# Side-chain edits in a nanobody designed against a hemerythrin family protein

The target is a hemerythrin family protein from Desulfuromonadia.

Target sequence: MALISWSDSLSVKVKQFDDQHKKLVDMVNQLFDAMKAGKGNQVMGDILKSLIQYTQTHFAAEERIMKQYGYPDFEAHKKEHNALVMQVLDLQKQFQEGKAVLTQNVMTFLRDWLSKHIQGDDKKYGVYLNGKGVS

Starting nanobody (VHH), numbered sequentially along the chain: QVQLQESGGGLVQAGGSLRLSCVASGRSSSLDIVVWFRQAPGKERKFVAAINDEGTLYAESVKGRFTISRDNAKNTVHLQMNSLKPEDTAVYYCHSLDADSLDEYWGKGTQVTVSS

Modelled complex:
């Protein structure tokens, strides 16, 4: 059973970013599956590193389109992106130092972290972009 | 194109200090996030410190000894390294994302050597 099942409730009604959000969901689910399968720390560390790299790329793509279309809440959204990046970098740092073990509590944090981004902040820009003809 | 250039490395006695700089050049790029990594011979690159508009983060092994800071006017990030130990010997790299191409950019690295 996947940790996160994609559903229409996660859609921001912009195909580019729905696709990118699905990839993030897939990466979180891959980490969860590796944890359940008892994979070694190297394998889980590599998946976490890839998740963090993609998160930064995804946030930059969102920020670029928000600037292109003059999204009024761009600065608040970027502030949230910067905070989310530091949260997952802190998790990676703790994992690298042997202070974090991937447990169900850590996976719950990652699920909630991703859901906060999508359902809290990203749906707002989706409505705005749809009003500009972007879907 | 963003280009990153590290400087400030060198040879220093244990207990000494060095100040590394990472300068972004090319287009007037914004340094949204800058991460310092280091790589000891034969080892993987390891996280050292990061800075963005929301704060800083340090590896435990350097906390209290290293300070990362940003000078936006000069498009420069500094890593002040105090109380250096032989274990800090490594090539230090700065890293950022090019927002236009979405490619990662790494500097060429600067060698830090701490003698006992």

All structures and changes in binding described here are computational predictions, not measurements.

Step 1. With E54W, T56L and A59Y together in CDR2, the modelled interface deteriorates sharply. In the starting design, which is the first template, binder Glu54 lies against the target's Lys79 and Asn82 and forms a salt bridge with the lysine. Thr56 only grazes target Met86, and Ala59 sits at the edge of target Lys93 and Glu97. The variant cannot be placed reliably on the target. Removing a charge pair while adding three bulkier side chains may spoil the fit, but no single edit can be blamed.

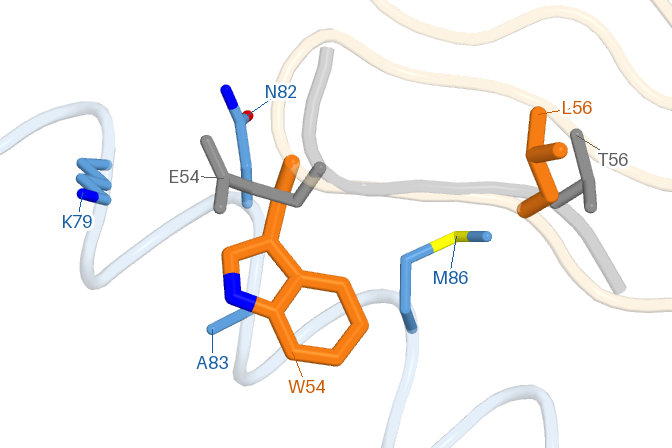
E54W and T56L near target Lys79, Asn82, Ala83 and Met86, with old side chains in gray, new ones in orange and target residues in blue. The close-ups each come from a single predicted structure, whose polar contacts are dashed; the discussion ignores those that don't recur across predictions.

Step 2. D32L, in CDR1, is predicted to diminish binding. Binder Asp32 forms a salt bridge with target Lys78, although it also lies near the like-charged target Glu63. Leucine keeps no consistent contact, and binder Glu54 loses its own bridge to target Lys79 while settling against Ala83. The lost attraction appears to outweigh any relief from repulsion, so the template keeps Asp32.

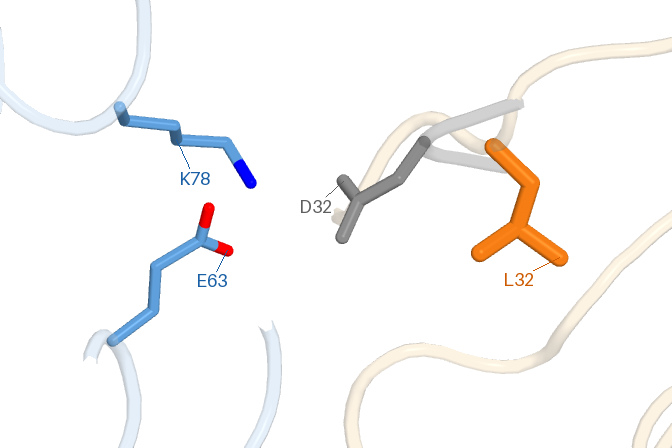
D32L with target Glu63 and Lys78.

Step 3. The combination of D32Q in CDR1 with T56E and Y58G in CDR2 is strongly disfavored by the calculation. No dependable binding geometry emerges, so the new contacts are unknown. Glutamine lacks the charge that pairs binder Asp32 with target Lys78. Thr56 and Tyr58 have only marginal contacts, with target Met86 and Lys93 respectively, but an added charge and a flexible glycine could disturb the loop. These possible causes cannot be separated, and the template is unchanged.

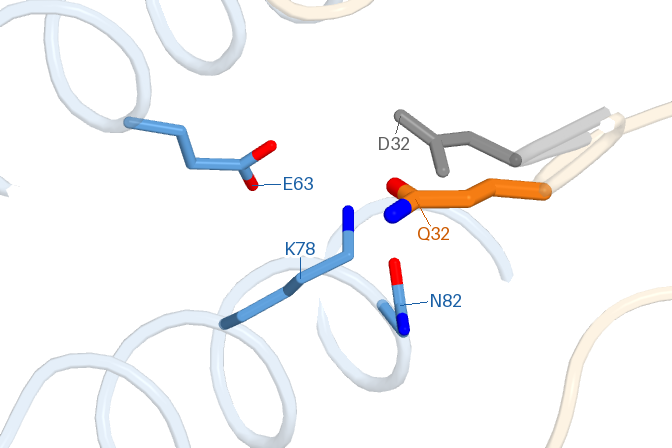
D32Q near target Glu63, Lys78 and Asn82, with the variant superimposed on the template's pose.

Step 4. L57D, in CDR2, gives what is expected to be a much weaker binder. Leu57 of the template rests against the target's Leu89, Asp90 and Lys93, where it can cover both a hydrophobic side chain and the nonpolar stem of a lysine. With aspartate, the model finds no convincing arrangement of the complex. The likely reason is that the edit removes this nonpolar packing and brings a negative charge next to target Asp90. Leu57 stays.

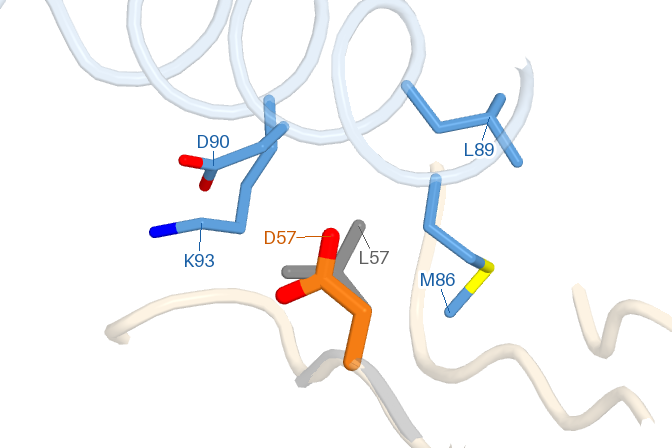
L57D near target Met86, Leu89, Asp90 and Lys93, with the variant superimposed on the template's pose.

Step 5. A99T, in CDR3, leaves predicted affinity essentially unchanged. Binder Ala99 has a backbone hydrogen bond with target Arg64, whereas Thr99 makes only a glancing contact with target Ala60. The larger side chain seems to be tolerated without offering an advantage on its own, and the edit is not adopted.

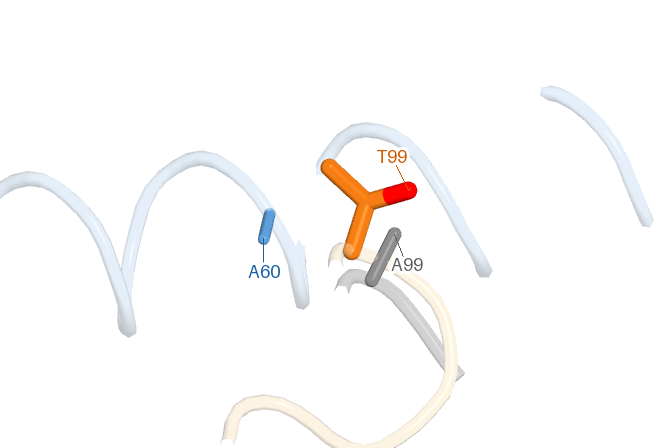
A99T beside target Ala60.

Step 6. When A99T is paired with L97V, also in CDR3, the modelled interface improves. Binder Leu97 contacts target Gln56, while the shorter, branched valine meets both Gln56 and Thr57. Thr99 now lies against target Glu63 and Arg64, in place of the alanine's backbone hydrogen bond. The pair may seat the loop more closely on this helix, despite framework Glu44 approaching the like-charged target Asp46. Because A99T alone is neutral, the gain probably comes from the valine or from the two acting together. Both enter the template.

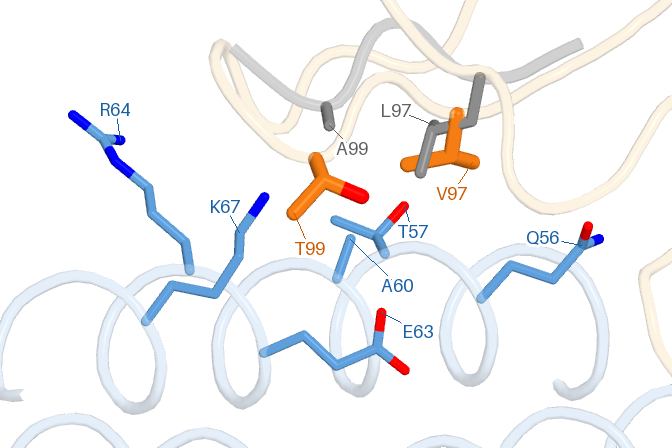
L97V and A99T with target Gln56, Thr57, Ala60, Glu63, Arg64 and Lys67.

Step 7. L102A, in CDR3, is predicted to boost binding. In the current template, binder Leu102 touches the target's Ala60, Ala61 and Arg64. Alanine keeps the contacts with the two alanines and gives up the one with the arginine. A methyl group may be enough for this patch of small side chains, letting the loop approach without having to accommodate a leucine. The edit is carried forward.

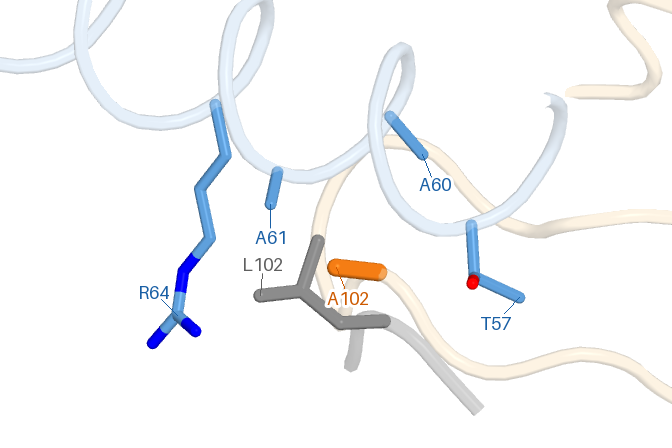
L102A with target Thr57, Ala60, Ala61 and Arg64.

Step 8. Predicted affinity decreases with D53T, in CDR2. Binder Asp53 is only just in contact with target Asn82, and threonine makes a hydrogen bond to it. In CDR3, however, Val97 loses target Thr57, and Ala102 moves from target Ala60 and Ala61 onto Thr57. The new bond apparently fails to compensate for the altered packing of the other loop, so Asp53 is retained.

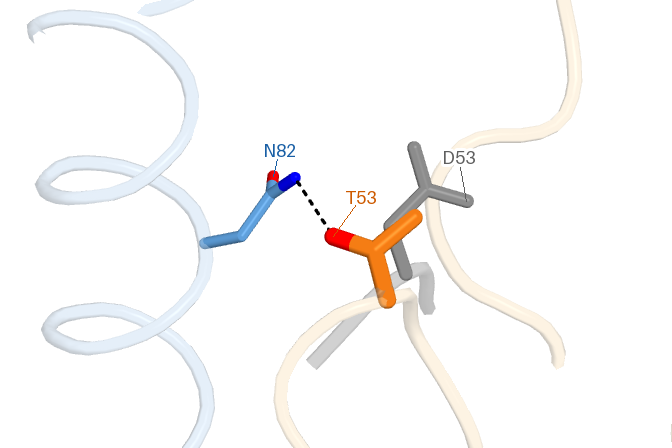
D53T beside target Asn82.

Step 9. S101D, in CDR3, is favored by the calculation. Serine and aspartate both make only slight contact with target Arg64. A negative charge near an arginine could be helpful, although no salt bridge is modelled. The one new contact lies elsewhere, between binder Ala50 and target Met86, so the explanation remains tentative. Asp101 joins the template.

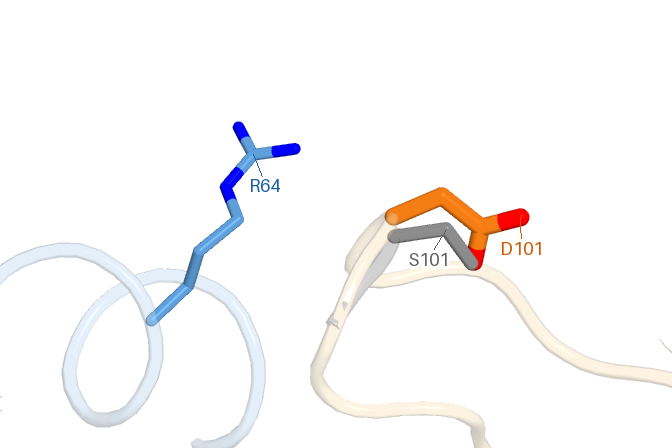
S101D beside target Arg64.

Step 10. N52S and G55R in CDR2, together with D98L in CDR3, yield what is expected to be a stronger binder. Binder Asn52 hydrogen bonds to the backbone of target Asn82 and lies against Asn82 and Met86; the smaller serine keeps only the Met86 contact. Arg55 packs against that same methionine, which glycine hardly reaches. Leu98, like the aspartate before it, merely brushes target Ala60.

Binder Glu54 loses its packing on target Asn82, and Glu44 loses a hydrogen bond to target Gln42. Meanwhile CDR1 moves in: Asp32 hydrogen bonds to target Asn82, and Ile33 meets Asn82 and Val85. Better coverage of this helix may account for the gain, which belongs to the three edits as a group. All are kept.

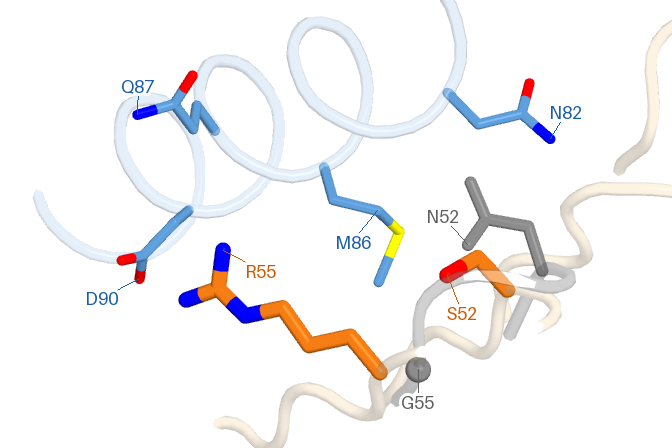
N52S and G55R with target Asn82, Met86, Gln87 and Asp90.

Step 11. S30N, in CDR1, makes no appreciable difference to predicted binding. Neither side chain has a persistent contact with the target, as might be expected of a position outside the interface. A salt bridge between binder Glu44 and target Lys49 disappears without an evident net cost. The template keeps Ser30.

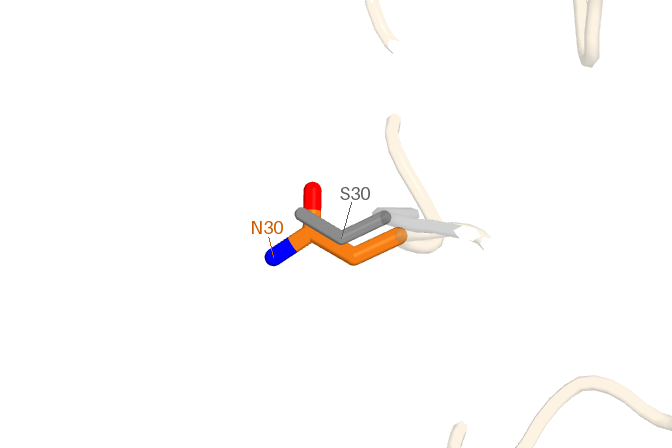
S30N, with no target residue near enough to be shown.

Step 12. The CDR2 edits L57N, Y58D and A59W are together predicted to diminish binding substantially. Binder Leu57, here lying across target Met86, Leu89 and Asp90, gives way to an asparagine that hydrogen bonds to Asp90. Asp58 is only loosely associated with target Lys93 and Glu97, while Trp59 packs against target Gln96 and Glu97, which the alanine does not do.

Binder Glu44 and Arg55 gain hydrogen bonds, but Val35 loses its packing on target Leu89, Glu104 loses its packing on target Gln53, and Glu60 comes near the like-charged target Glu97. Loss of nonpolar cover around Leu89 is a plausible cause and agrees with step 4, though the other two edits may contribute. None is adopted.

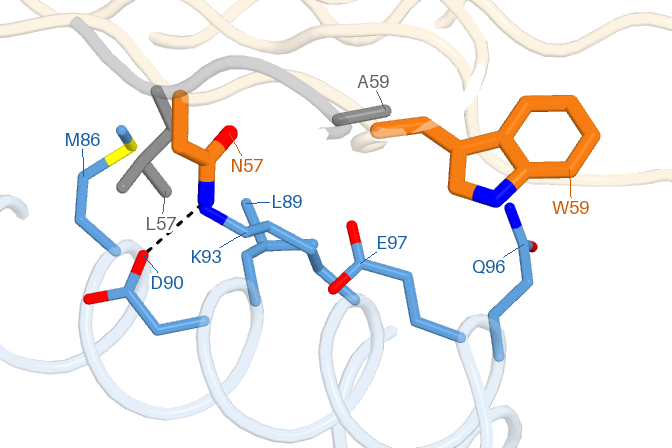
L57N and A59W with target Met86, Leu89, Asp90, Lys93, Gln96 and Glu97.

Step 13. Predicted affinity decreases markedly when I51L in CDR2 is combined with H95Q and A102F in CDR3. Binder position 51 stays at the fringe of target Met86, and Gln95 loses the histidine's light contact with target Gln56. Phe102 lies against target Gln20 and Thr57 instead of Ala60 and Ala61, suggesting that the ring does not fit where the methyl group does.

Elsewhere, binder Asp32 gains packing on target Lys78 but loses its hydrogen bond to Asn82. Glu44 loses its bridge to target Lys49, and Glu54 its packing on target Lys79. Glu60 pairs with target Lys99 but approaches Glu97. Crowding at position 102 would be consistent with step 7, although this variant does not isolate it. The template stands.

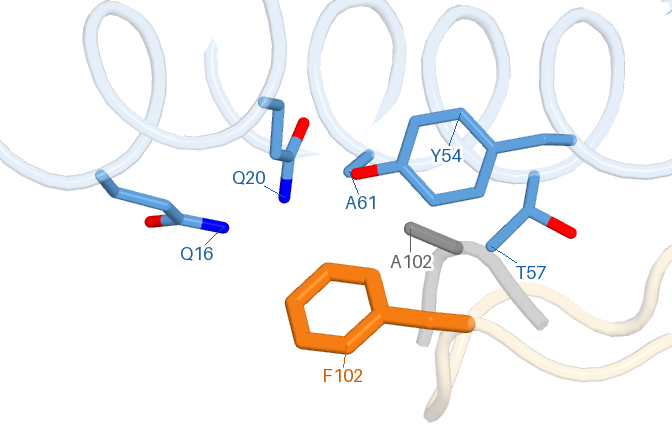
A102F near target Gln16, Gln20, Tyr54, Thr57 and Ala61, with the previous binder superimposed on the new pose.

Step 14. H95S, in CDR3, is disfavored by the calculation. Serine loses the slight contact of binder His95 with target Gln56, and Thr99 no longer rests against target Arg64. The histidine may matter more for supporting the loop than for touching the target, and it is retained.

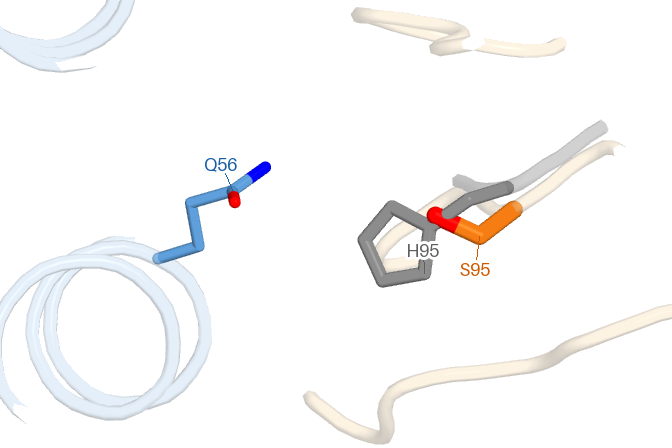
H95S near target Gln56.

Step 15. With D32Y in CDR1, the modelled interface deteriorates. Tyrosine packs against target Glu63 and hydrogen bonds to it, removing a like-charge pairing but giving up the aspartate's salt bridge to target Lys78 and hydrogen bond to Asn82. Binder Thr99 loses its own hydrogen bond and packing with Glu63, as though displaced by the ring.

Binder Asp53 takes over the Lys78 bridge, Arg45 gains a backbone hydrogen bond with target Gln96, and Leu57 trades target Met86 for Lys93, but these adjustments appear insufficient. As in step 2, the template keeps its aspartate.

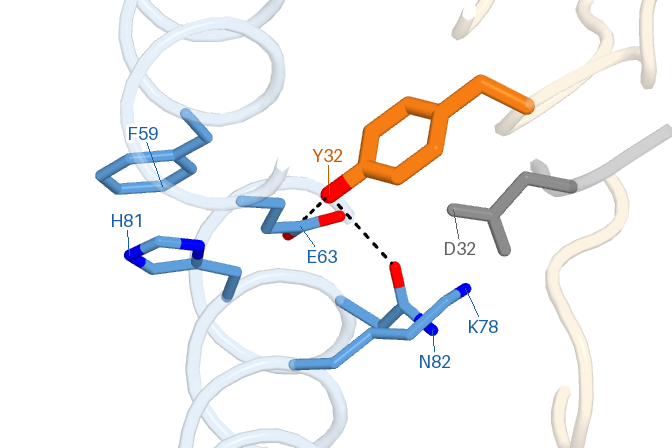
D32Y with target Phe59, Glu63, Lys78, His81 and Asn82.

Step 16. Predicted affinity increases with S28T in CDR1 and D103Q in CDR3. Neither position contacts the target consistently, before or after. In the framework, binder Arg45 gains a backbone hydrogen bond with target Gln96, while binder Lys63 comes near the like-charged target Lys93. These contacts do not clearly explain the gain, which may reflect loop shape or overall charge. Both edits are kept.

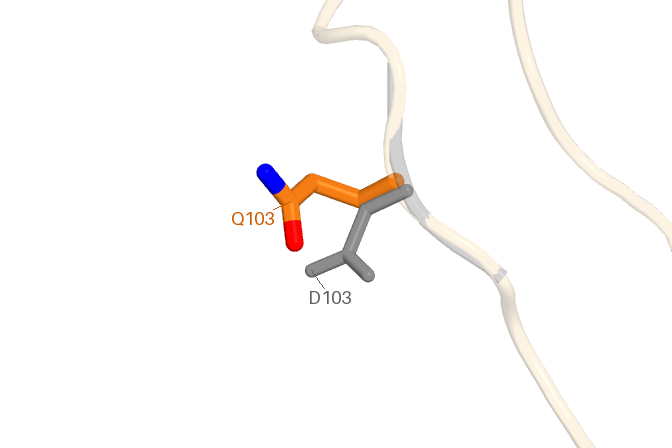
D103Q, with no target residue near enough to be shown.

The variant from step 16 is the best design overall. It carries S28T, N52S, G55R, L97V, D98L, A99T, S101D, L102A and D103Q, has a confidently modelled interface, and is expected to be a much stronger binder than the starting nanobody.

Final sequence: QVQLQESGGGLVQAGGSLRLSCVASGRTSSLDIVVWFRQAPGKERKFVAAISDERTLYAESVKGRFTISRDNAKNTVHLQMNSLKPEDTAVYYCHSVLTDDAQEYWGKGTQVTVSS

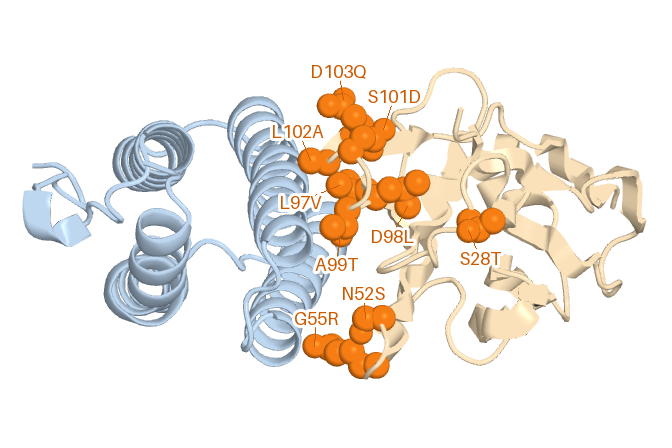
The whole final complex, with the target in pale blue, the binder in pale orange and side chains that differ from the start as orange spheres.

On this helical target, the predictions favor nonpolar packing across the target's Val85, Met86, Leu89 and the stem of Lys93. Binder Ile33, Val35, Phe47, Ala50 and Leu57 provide it, with Ser52 and Arg55 also lying against Met86. Leucine at position 57 has the clearest support. Against the target helix running from Gln53 to Arg64, the calculation prefers compact CDR3 side chains: Val97 together with Thr99, and Ala102 facing target Ala60 and Ala61. His95 is worth keeping, possibly as a support for that loop.

Polar contacts surround these patches. Binder Asp32 pairs with target Lys78 and Asn82, and is preferred to leucine or tyrosine despite the nearby Glu63. Binder Glu54 and Glu44 pair with target Lys79 and Lys49, Glu104 hydrogen bonds to target Gln53, and binder Arg45, Phe47, Glu60 and Asp100 make backbone hydrogen bonds with target Gln96, Glu97 and Arg64. The predictions argue against a negative charge at binder position 57, bulk at position 102, removal of the acid at position 32, and gaining an isolated hydrogen bond at the expense of established packing.